Tuning a nanobody against a winged helix-turn-helix protein

The target was a winged helix-turn-helix domain-containing protein from Pirellulaceae, possibly just one domain of it: MSISTDLHEDTLQKIGETSGQIWAYLSAEGPVTITKLAKEVGEKKDLVLQAVGWLARENKLFFFEKGRNKLIGLIDEHGPSES

The starting binder was a 126-residue nanobody: QVQLVETGGGLVQPGGSLRLSCTASGFTSKALYMRWVRQAPGKGLEWLSGIMIPRNKETYADSVKGRFTISRDNAKNTLYLQMNSLQPDDTAVYFCAALVLRPRSGGPIPGFKDYWGQGTQVTVSS

Predicted complex (target, then binder):
């Protein structure tokens, strides 16, 4: 009987994939709210938040407020790059 | 090793159309996101359109909505950008870029790497 190892690996895989998609979107569009980020990446908000947490742990993200909006952007980026 | 090659650029008159192609090779890893980005003379990079994989969700910058169409041919590993109603301010080098999932190295969550092509020149001039 196959067990939870597949779920574990799939979960970690999806976090990595979503983190990459978030990085790519932010590099192109600049800072956005989490709600818009989830919509544009096309993932459930829960998974987006997990990936945001991972990117934050990797010191990839900058969080700030503009008016009433809480925004997320990338720390230090330039054109073609590797992450 | 992933490699991206753009083709289809050139000189076109205002109002004209071009179709750019980006052929990806060396895909032994999973692509997550492919997109088009341009750099006009003396300006920074401007993201134009992208496709999130595997769902093929297309997104566009407001500046090109309605004029540009991104598409992907899974069988040929080719990304396209159809550009219509071109104007002089569309003059730029157009880059294809692909974000590729990398095998895990030292941690449980896989990383990613961004690959860029050399770019193809599009010039819109009468």
């Amino acid at each position: 009987m196959s067990i939870s190892t597949d779920l574990h690996e799939d979960t970690l895989q999806k976090i990595g994939e979503t983190s990459g998609q978030i990085w790519a979107y932010l590099s192109a569009e600049g800072p956005v709210t989490i709600t818009k980020l989830a919509k544009e990446v096309g993932e459930k908000k829960d998974l987006v938040l997990q990936a945001v947490g991972w990117l934050a742990r990797e010191n990839k993200l900058f969080f700030f407020e503009k008016g009433r909006n809480k925004l997320i952007g990338l720390i230090d980026e330039h054109g073609p790059s590797e992450s | 090793q992933v490699q991206l090659v753009e083709t289809g650029g050139g000189l076109v008159q205002p109002g004209g159309s071009l179709r750019l192609s980006c052929t990806a090779s060396g895909f032994t890893s999973k692509a997550l996101y492919m997109r088009w980005v341009r750099q006009a003379p003396g300006k920074g990079l401007e993201w134009l359109s992208g496709i999130m994989i595997p769902r093929n969700k297309e997104t566009y910058a407001d500046s090109v909505k309605g004029r540009f169409t991104i598409s992907r041919d899974n069988a040929k590993n080719t990304l396209y950008l159809q550009m219509n109603s071109l104007q002089p301010d569309d003059t730029a080098v157009y880059f294809c870029a692909a974000l590729v999932l990398r095998p895990r190295s030292g941690g449980p969550i896989p990383g990613f790497k961004d690959y860029w092509g050399q770019g193809t020149q599009v010039t819109v001039s009468s």

The site lay mostly on the target's helices. It offered hydrophobic side chains (Leu12, Ile15, Trp23, Tyr25, Trp54, Leu55), small residues that leave room for a partner (Gly16, Ser19, Gly20, Ala24) and acidic ones (Glu9, Glu17, Glu40, Glu43). Numbering runs sequentially along each chain and follows no antibody scheme.

All complexes here were computer models, and all binding outcomes were predicted from them, not measured. Each mutant was made from, and compared with, the best nanobody so far, called the parent sequence. At the outset, the calculation could not place the nanobody reliably on the target.

1. Changing leucine 32 to tyrosine in CDR1, the first binding loop, reduced predicted binding. The replacement added an aromatic ring and a hydroxyl group, but neither version had a dependable position on the target, so no contact could explain the result. The starting design remained the parent sequence.

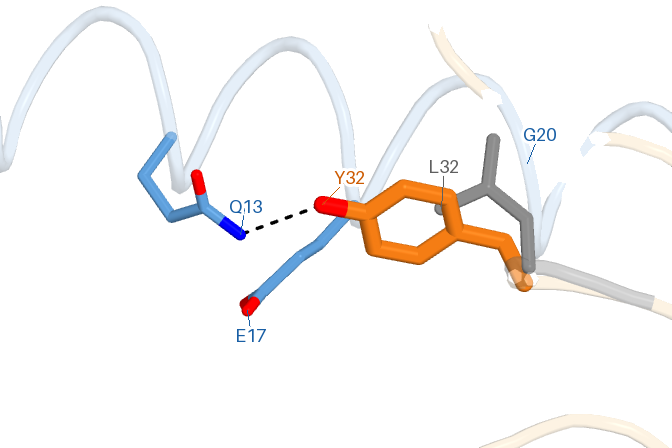
Leucine 32 to tyrosine, with the old binder laid onto the new pose, showing the old side chain in gray, the new one in orange and target Gln13, Glu17 and Gly20 in blue. Only one of the repeated predictions is pictured each time, with dashes for its possible hydrogen bonds; some don't hold up in repeat predictions, and the text doesn't count them.

2. Two replacements in CDR3, isoleucine 109 to proline and lysine 113 to glutamate, were together disfavored by the calculation. One restricted the backbone and the other reversed a charge. The complex stayed uncertain, neither change could be singled out, and both were dropped.

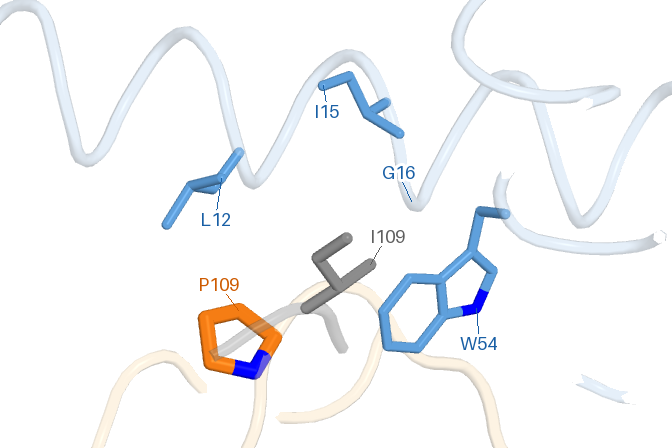
Isoleucine 109 to proline, beside target Leu12, Ile15, Gly16 and Trp54.

3. With arginine 55 changed to tyrosine in CDR2, predicted binding was essentially unchanged. The tyrosine found no consistent partner on the target, so there was no sign of a role for a ring here. Arginine stayed.

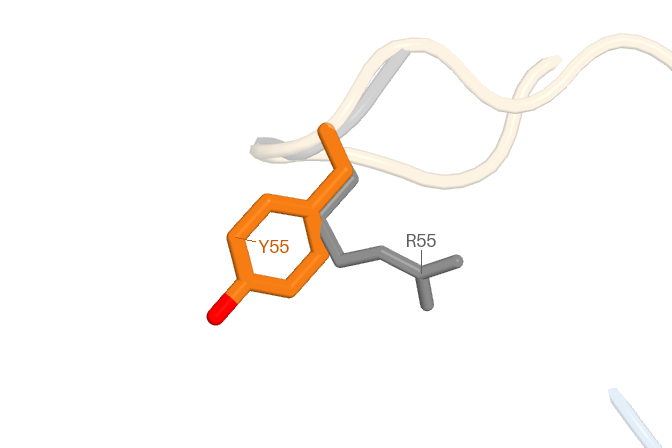
Arginine 55 to tyrosine, with the old binder laid onto the new pose and no target residue close enough to draw.

4. This mutant combined proline 108 to leucine with isoleucine 109 to proline, and predicted binding improved. CDR3 now had a definable position: binder Leu108 rested against target Trp54, and binder Pro109 nestled among target Leu12, Ile15 and Trp54. Shifting the proline along by a residue may have shaped the loop to cover this hydrophobic patch, although the gain belonged to the pair. Both replacements entered the parent sequence.

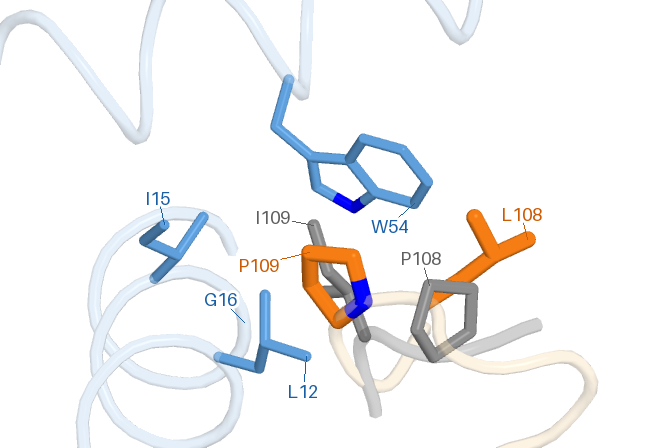
Proline 108 to leucine and isoleucine 109 to proline, with target Leu12, Ile15, Gly16 and Trp54.

5. Leucine 101 to histidine, also in CDR3, was predicted to diminish binding sharply. The leucine had lain against target Glu17, and with histidine the nanobody lost its defined placement. Glutamate has a hydrocarbon stem beneath its charged tip, which may suit leucine better than a polar ring. Leucine was retained.

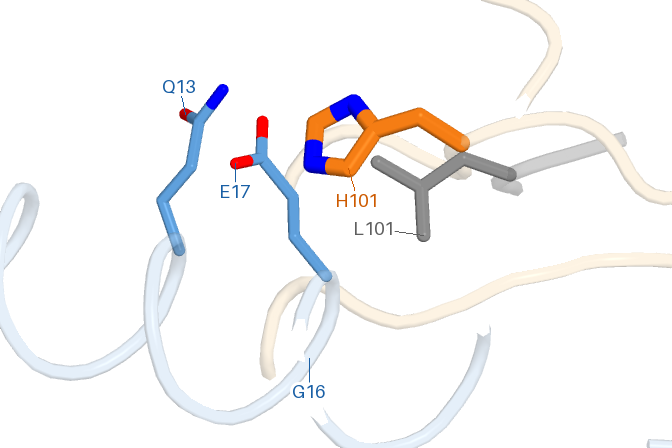
Leucine 101 to histidine, near target Gln13, Gly16 and Glu17.

6. For arginine 104 to lysine together with aspartate 114 to lysine, the predicted effect was strongly negative. In CDR3, Arg104 had formed a salt bridge with target Glu9 and leaned on target Leu12, while binder Asp114 only grazed target Trp23. The mutant could not be placed reliably and was discarded. Lysine keeps arginine's charge without its reach or flat tip, but the charge reversal at 114 could equally have been responsible.

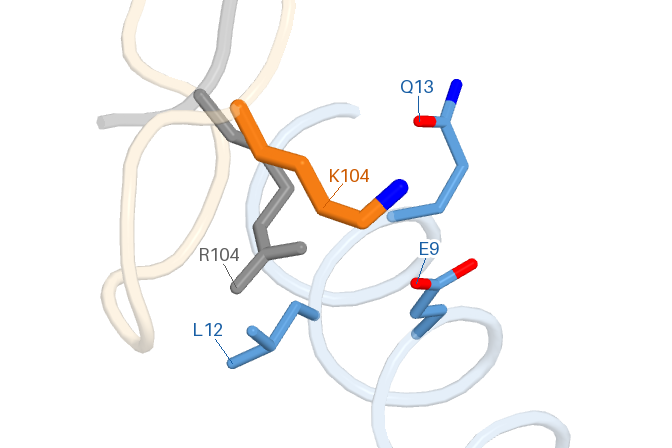
Arginine 104 to lysine, with target Glu9, Leu12 and Gln13.

7. Pairing leucine 108 to valine with phenylalanine 112 to threonine was expected to hurt binding badly. Binder Leu108 had touched target Trp54, and the ring of Phe112, further along CDR3, had fitted against target Ser19, Gly20, Trp23 and Leu55. With both side chains shortened, no convincing complex emerged. Lost hydrophobic contact was a likely cause, though the two effects could not be separated. Neither replacement was kept.

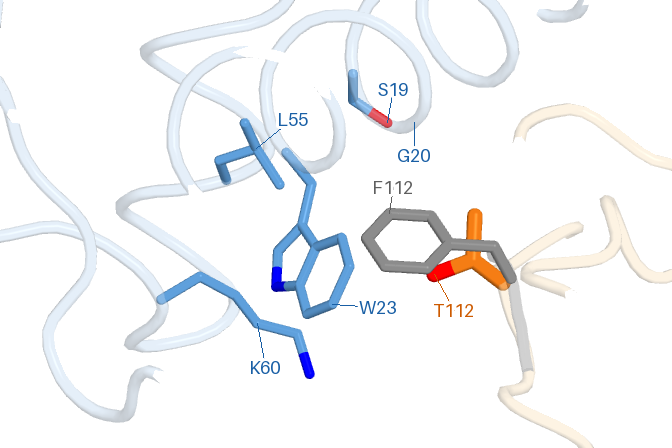
Phenylalanine 112 to threonine, with the mutant laid onto the earlier pose beside target Ser19, Gly20, Trp23, Leu55 and Lys60.

8. Lysine 113 to arginine was heavily disfavored by the calculation. This CDR3 lysine had no consistent contact with the target, and arginine preserved its charge, yet the nanobody's placement became uncertain. The contacts did not explain the result, and the parent sequence stood.

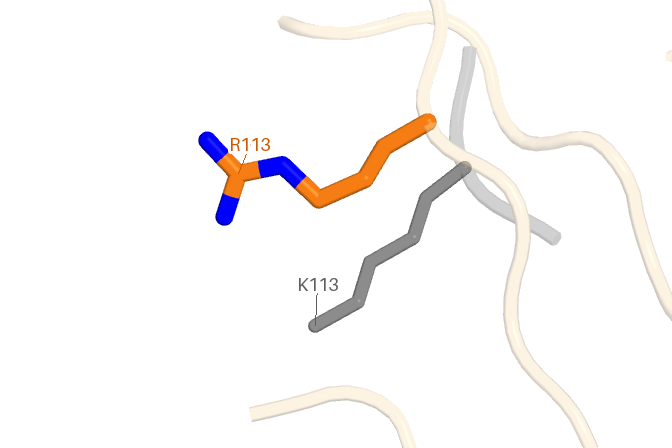
Lysine 113 to arginine, with no target residue near enough to show.

9. Predicted binding fell when proline 109 was changed to alanine. The proline had met target Leu12, Ile15 and Trp54, whereas the alanine mutant had no dependable binding geometry. Alanine offers less surface and frees the backbone, and either difference could have loosened the fit. Proline stayed.

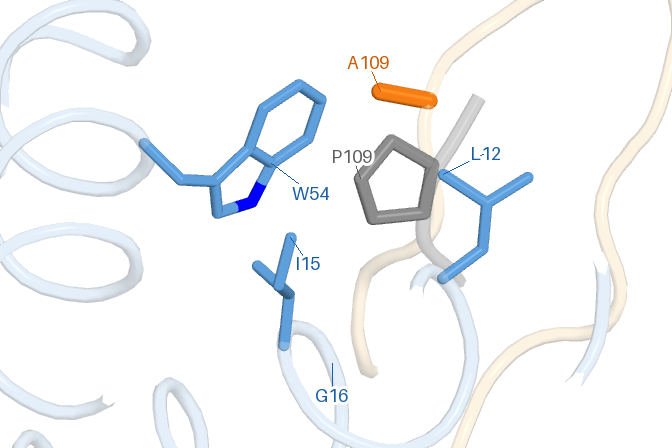
Proline 109 to alanine, beside target Leu12, Ile15, Gly16 and Trp54.

10. In CDR2, methionine 52 to leucine had a neutral predicted effect. Leucine sat against target Ala24 and Tyr25 just as methionine had, suggesting that either medium-sized hydrophobic side chain could serve. Binder Pro54 also settled onto target Gln21, without evident benefit. The parent sequence kept methionine.

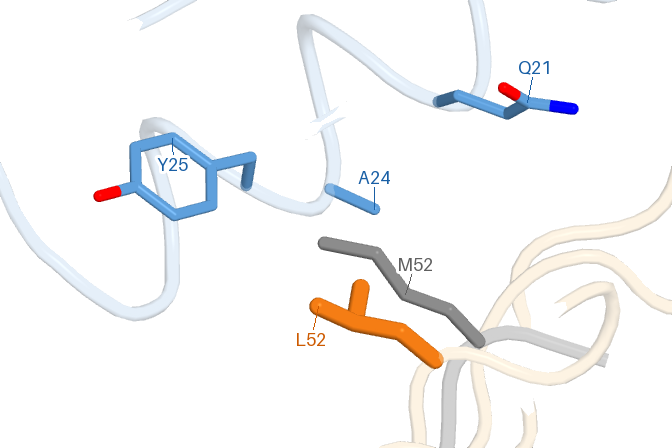
Methionine 52 to leucine, with target Gln21, Ala24 and Tyr25.

11. Changing leucine 108 to isoleucine greatly reduced predicted binding. Where leucine had rested on target Trp54, its isomer left the whole complex in doubt and was not adopted. Isoleucine branches right next to the backbone, as does the valine in mutant 7, and that shape may have crowded the loop or met the tryptophan poorly.

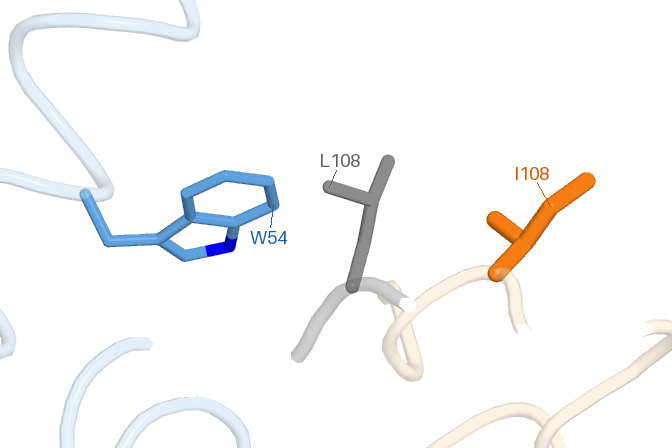
Leucine 108 to isoleucine, with the mutant laid onto the earlier pose beside target Trp54.

12. Proline 54 to lysine, in CDR2, was predicted to boost binding. The proline had only brushed target Gln21, but lysine reached target Glu43 and formed a salt bridge, while neighboring binder Arg55 gained contact with target Val41. A long, positive side chain plausibly suited this acidic edge of the site, and removing proline may also have let the loop adjust. Lys54 joined the parent sequence.

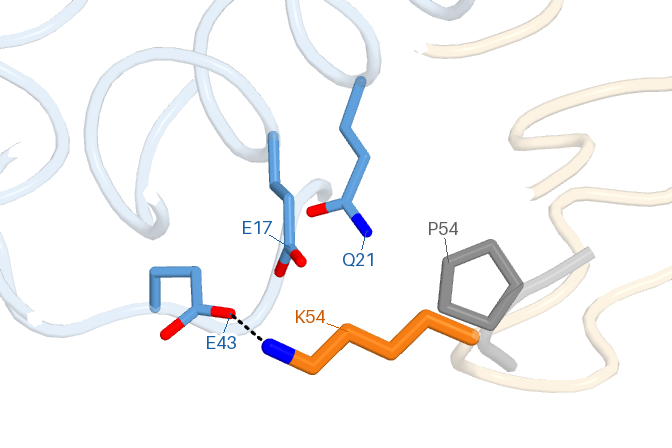
Proline 54 to lysine, with target Glu17, Gln21 and Glu43.

13. Returning lysine 54 to proline while changing proline 109 to phenylalanine had a large negative predicted effect. The mutant gave up both the lysine that paired with target Glu43 and the proline that fitted target Leu12, Ile15 and Trp54, and its position became unreliable. This comparison alone could not divide the cost between them. The parent sequence was kept.

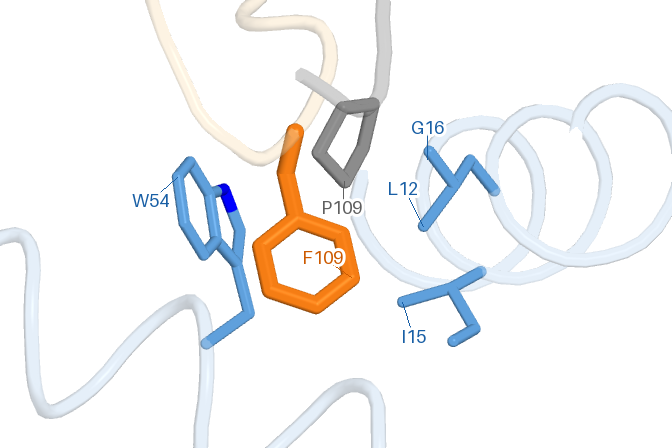
Proline 109 to phenylalanine, near target Leu12, Ile15, Gly16 and Trp54.

14. On its own, proline 109 to phenylalanine was expected to hurt binding. The bulkier ring lost the contacts with target Leu12 and Ile15 and merely skimmed Trp54. Binder Leu108 also left that tryptophan, and binder Arg55 left target Gly42. New contacts, from binder Tyr33 and Arg35 to target Trp23 and from binder Pro110 to target Leu12, did not compensate. With alanine also disfavored, proline's shape seemed to matter, and it stayed. The steeper fall of mutant 13 supported the value of binder Lys54.

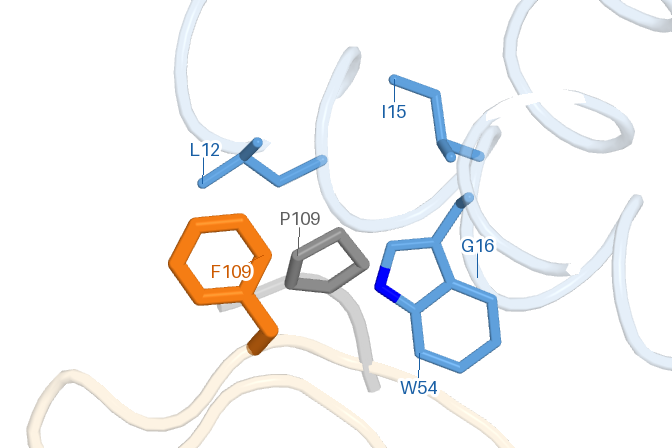
Proline 109 to phenylalanine, shown with target Leu12, Ile15, Gly16 and Trp54.

15. Glycine 111 to proline was favored by the calculation. Neither residue touched the target consistently, so direct contacts did not account for the gain. One possibility is that exchanging the most flexible residue for the most constrained steadied CDR3 between Pro109 and Phe112. Pro111 was carried forward.

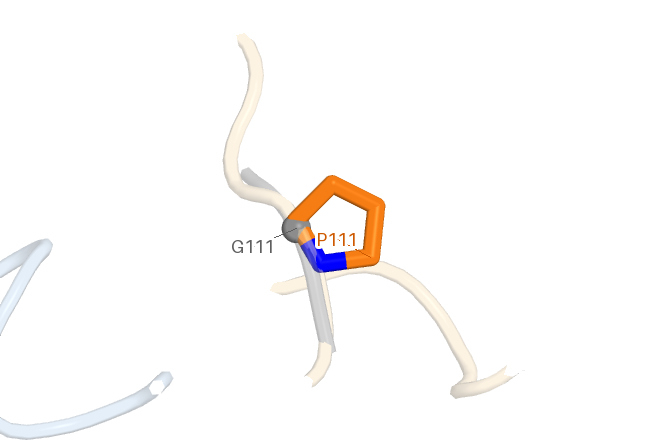
Glycine 111 to proline, with no target residue close enough to draw.

16. Lysine 113 to arginine, made this time in the parent sequence carrying Lys54 and Pro111, left predicted binding about the same. Neither side chain engaged the target steadily, though a salt bridge between binder Lys30 and target Glu17 disappeared. The contrast with mutant 8 suggested that a replacement's effect can depend on the surrounding sequence. Lysine was retained.

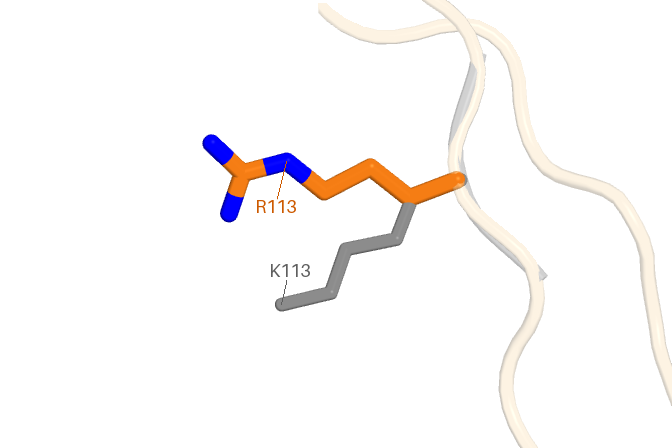
Lysine 113 to arginine, with no target residue within drawing range.

17. Changing phenylalanine 112 to arginine was predicted to diminish binding. Arginine stayed against target Gly20, hydrogen-bonded to Ser19 and formed a salt bridge with Glu58, but it lost the ring's contacts with target Trp23 and Leu55. Binder Tyr33 and Arg35 picked up contact with that tryptophan. The new polar bonds apparently could not replace a well-fitted hydrophobic ring, perhaps because partly burying a charge is costly. Phenylalanine stayed.

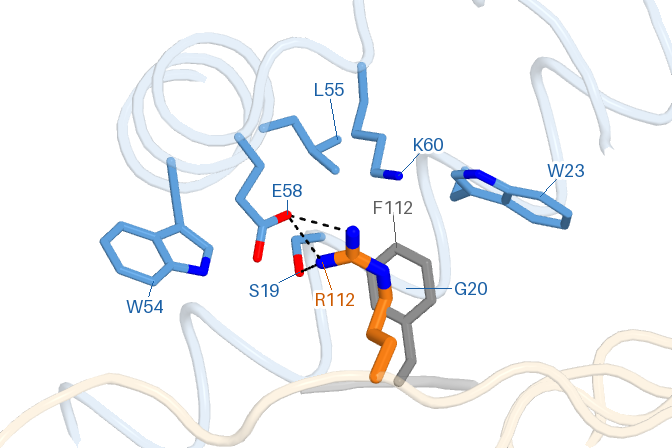
Phenylalanine 112 to arginine, among target residues including Ser19, Gly20, Trp23, Leu55 and Glu58.

18. Leucine 108 to lysine made no appreciable difference to predicted binding. Lysine lay against target Trp54 as leucine had, probably using its hydrocarbon stem. Neither residue branches next to the backbone, which fits the explanation offered for isoleucine, although this later parent sequence may simply have been more tolerant. Leucine was kept.

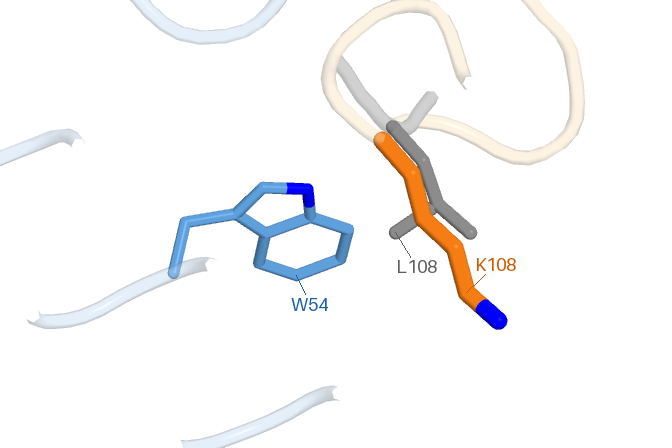
Leucine 108 to lysine, beside target Trp54.

The best design overall was mutant 15: QVQLVETGGGLVQPGGSLRLSCTASGFTSKALYMRWVRQAPGKGLEWLSGIMIKRNKETYADSVKGRFTISRDNAKNTLYLQMNSLQPDDTAVYFCAALVLRPRSGGLPPPFKDYWGQGTQVTVSS

It carried proline 54 to lysine, proline 108 to leucine, isoleucine 109 to proline and glycine 111 to proline. Its predicted binding was greatly improved over the start, though confidence in the modeled interface was only moderate.

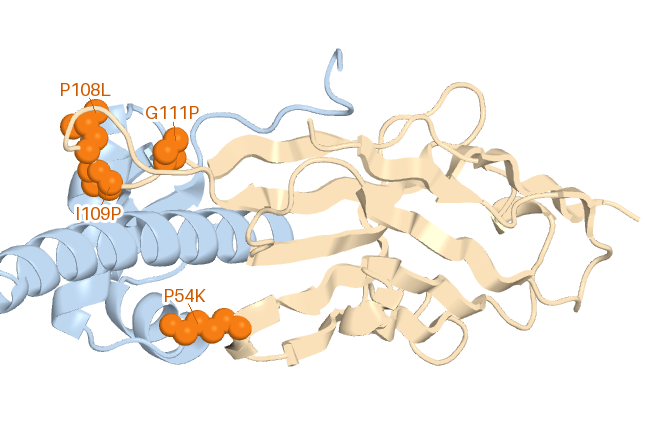
The whole final complex, with the target in pale blue, the binder in pale orange and the side chains that differ from the start as orange spheres.

Against this target, the predictions favored a CDR3 shaped to cover the hydrophobic surface of the helices. That meant proline at binder position 109 against target Leu12, Ile15 and Trp54, leucine or lysine at 108 beside the same tryptophan, and phenylalanine at 112 against target Gly20, Trp23 and Leu55. Proline at 111 was favored without any steady contact. Binder Leu101 was preferred to histidine against target Glu17, and binder Arg104 paired with target Glu9, though it was never changed alone.

In CDR2, the predictions favored lysine at 54 facing target Glu43, and accepted methionine or leucine at 52 against target Ala24 and Tyr25. Binder Arg55 hydrogen-bonded to the backbone of target Glu40, and binder Lys57 formed a salt bridge with its side chain. Framework contacts, from binder Trp47 to target Ala28 and from binder Leu45, Phe95 and Trp116 to target Pro80, extended the modeled interface but went untested.

The calculation disfavored isoleucine at binder position 108, alanine or phenylalanine at 109, and arginine at 112, while arginine at 113 was neutral at best. Overall, it favored keeping the close hydrophobic fit at the center of the site and adding positive charge where a lysine could reach a glutamate at the edge.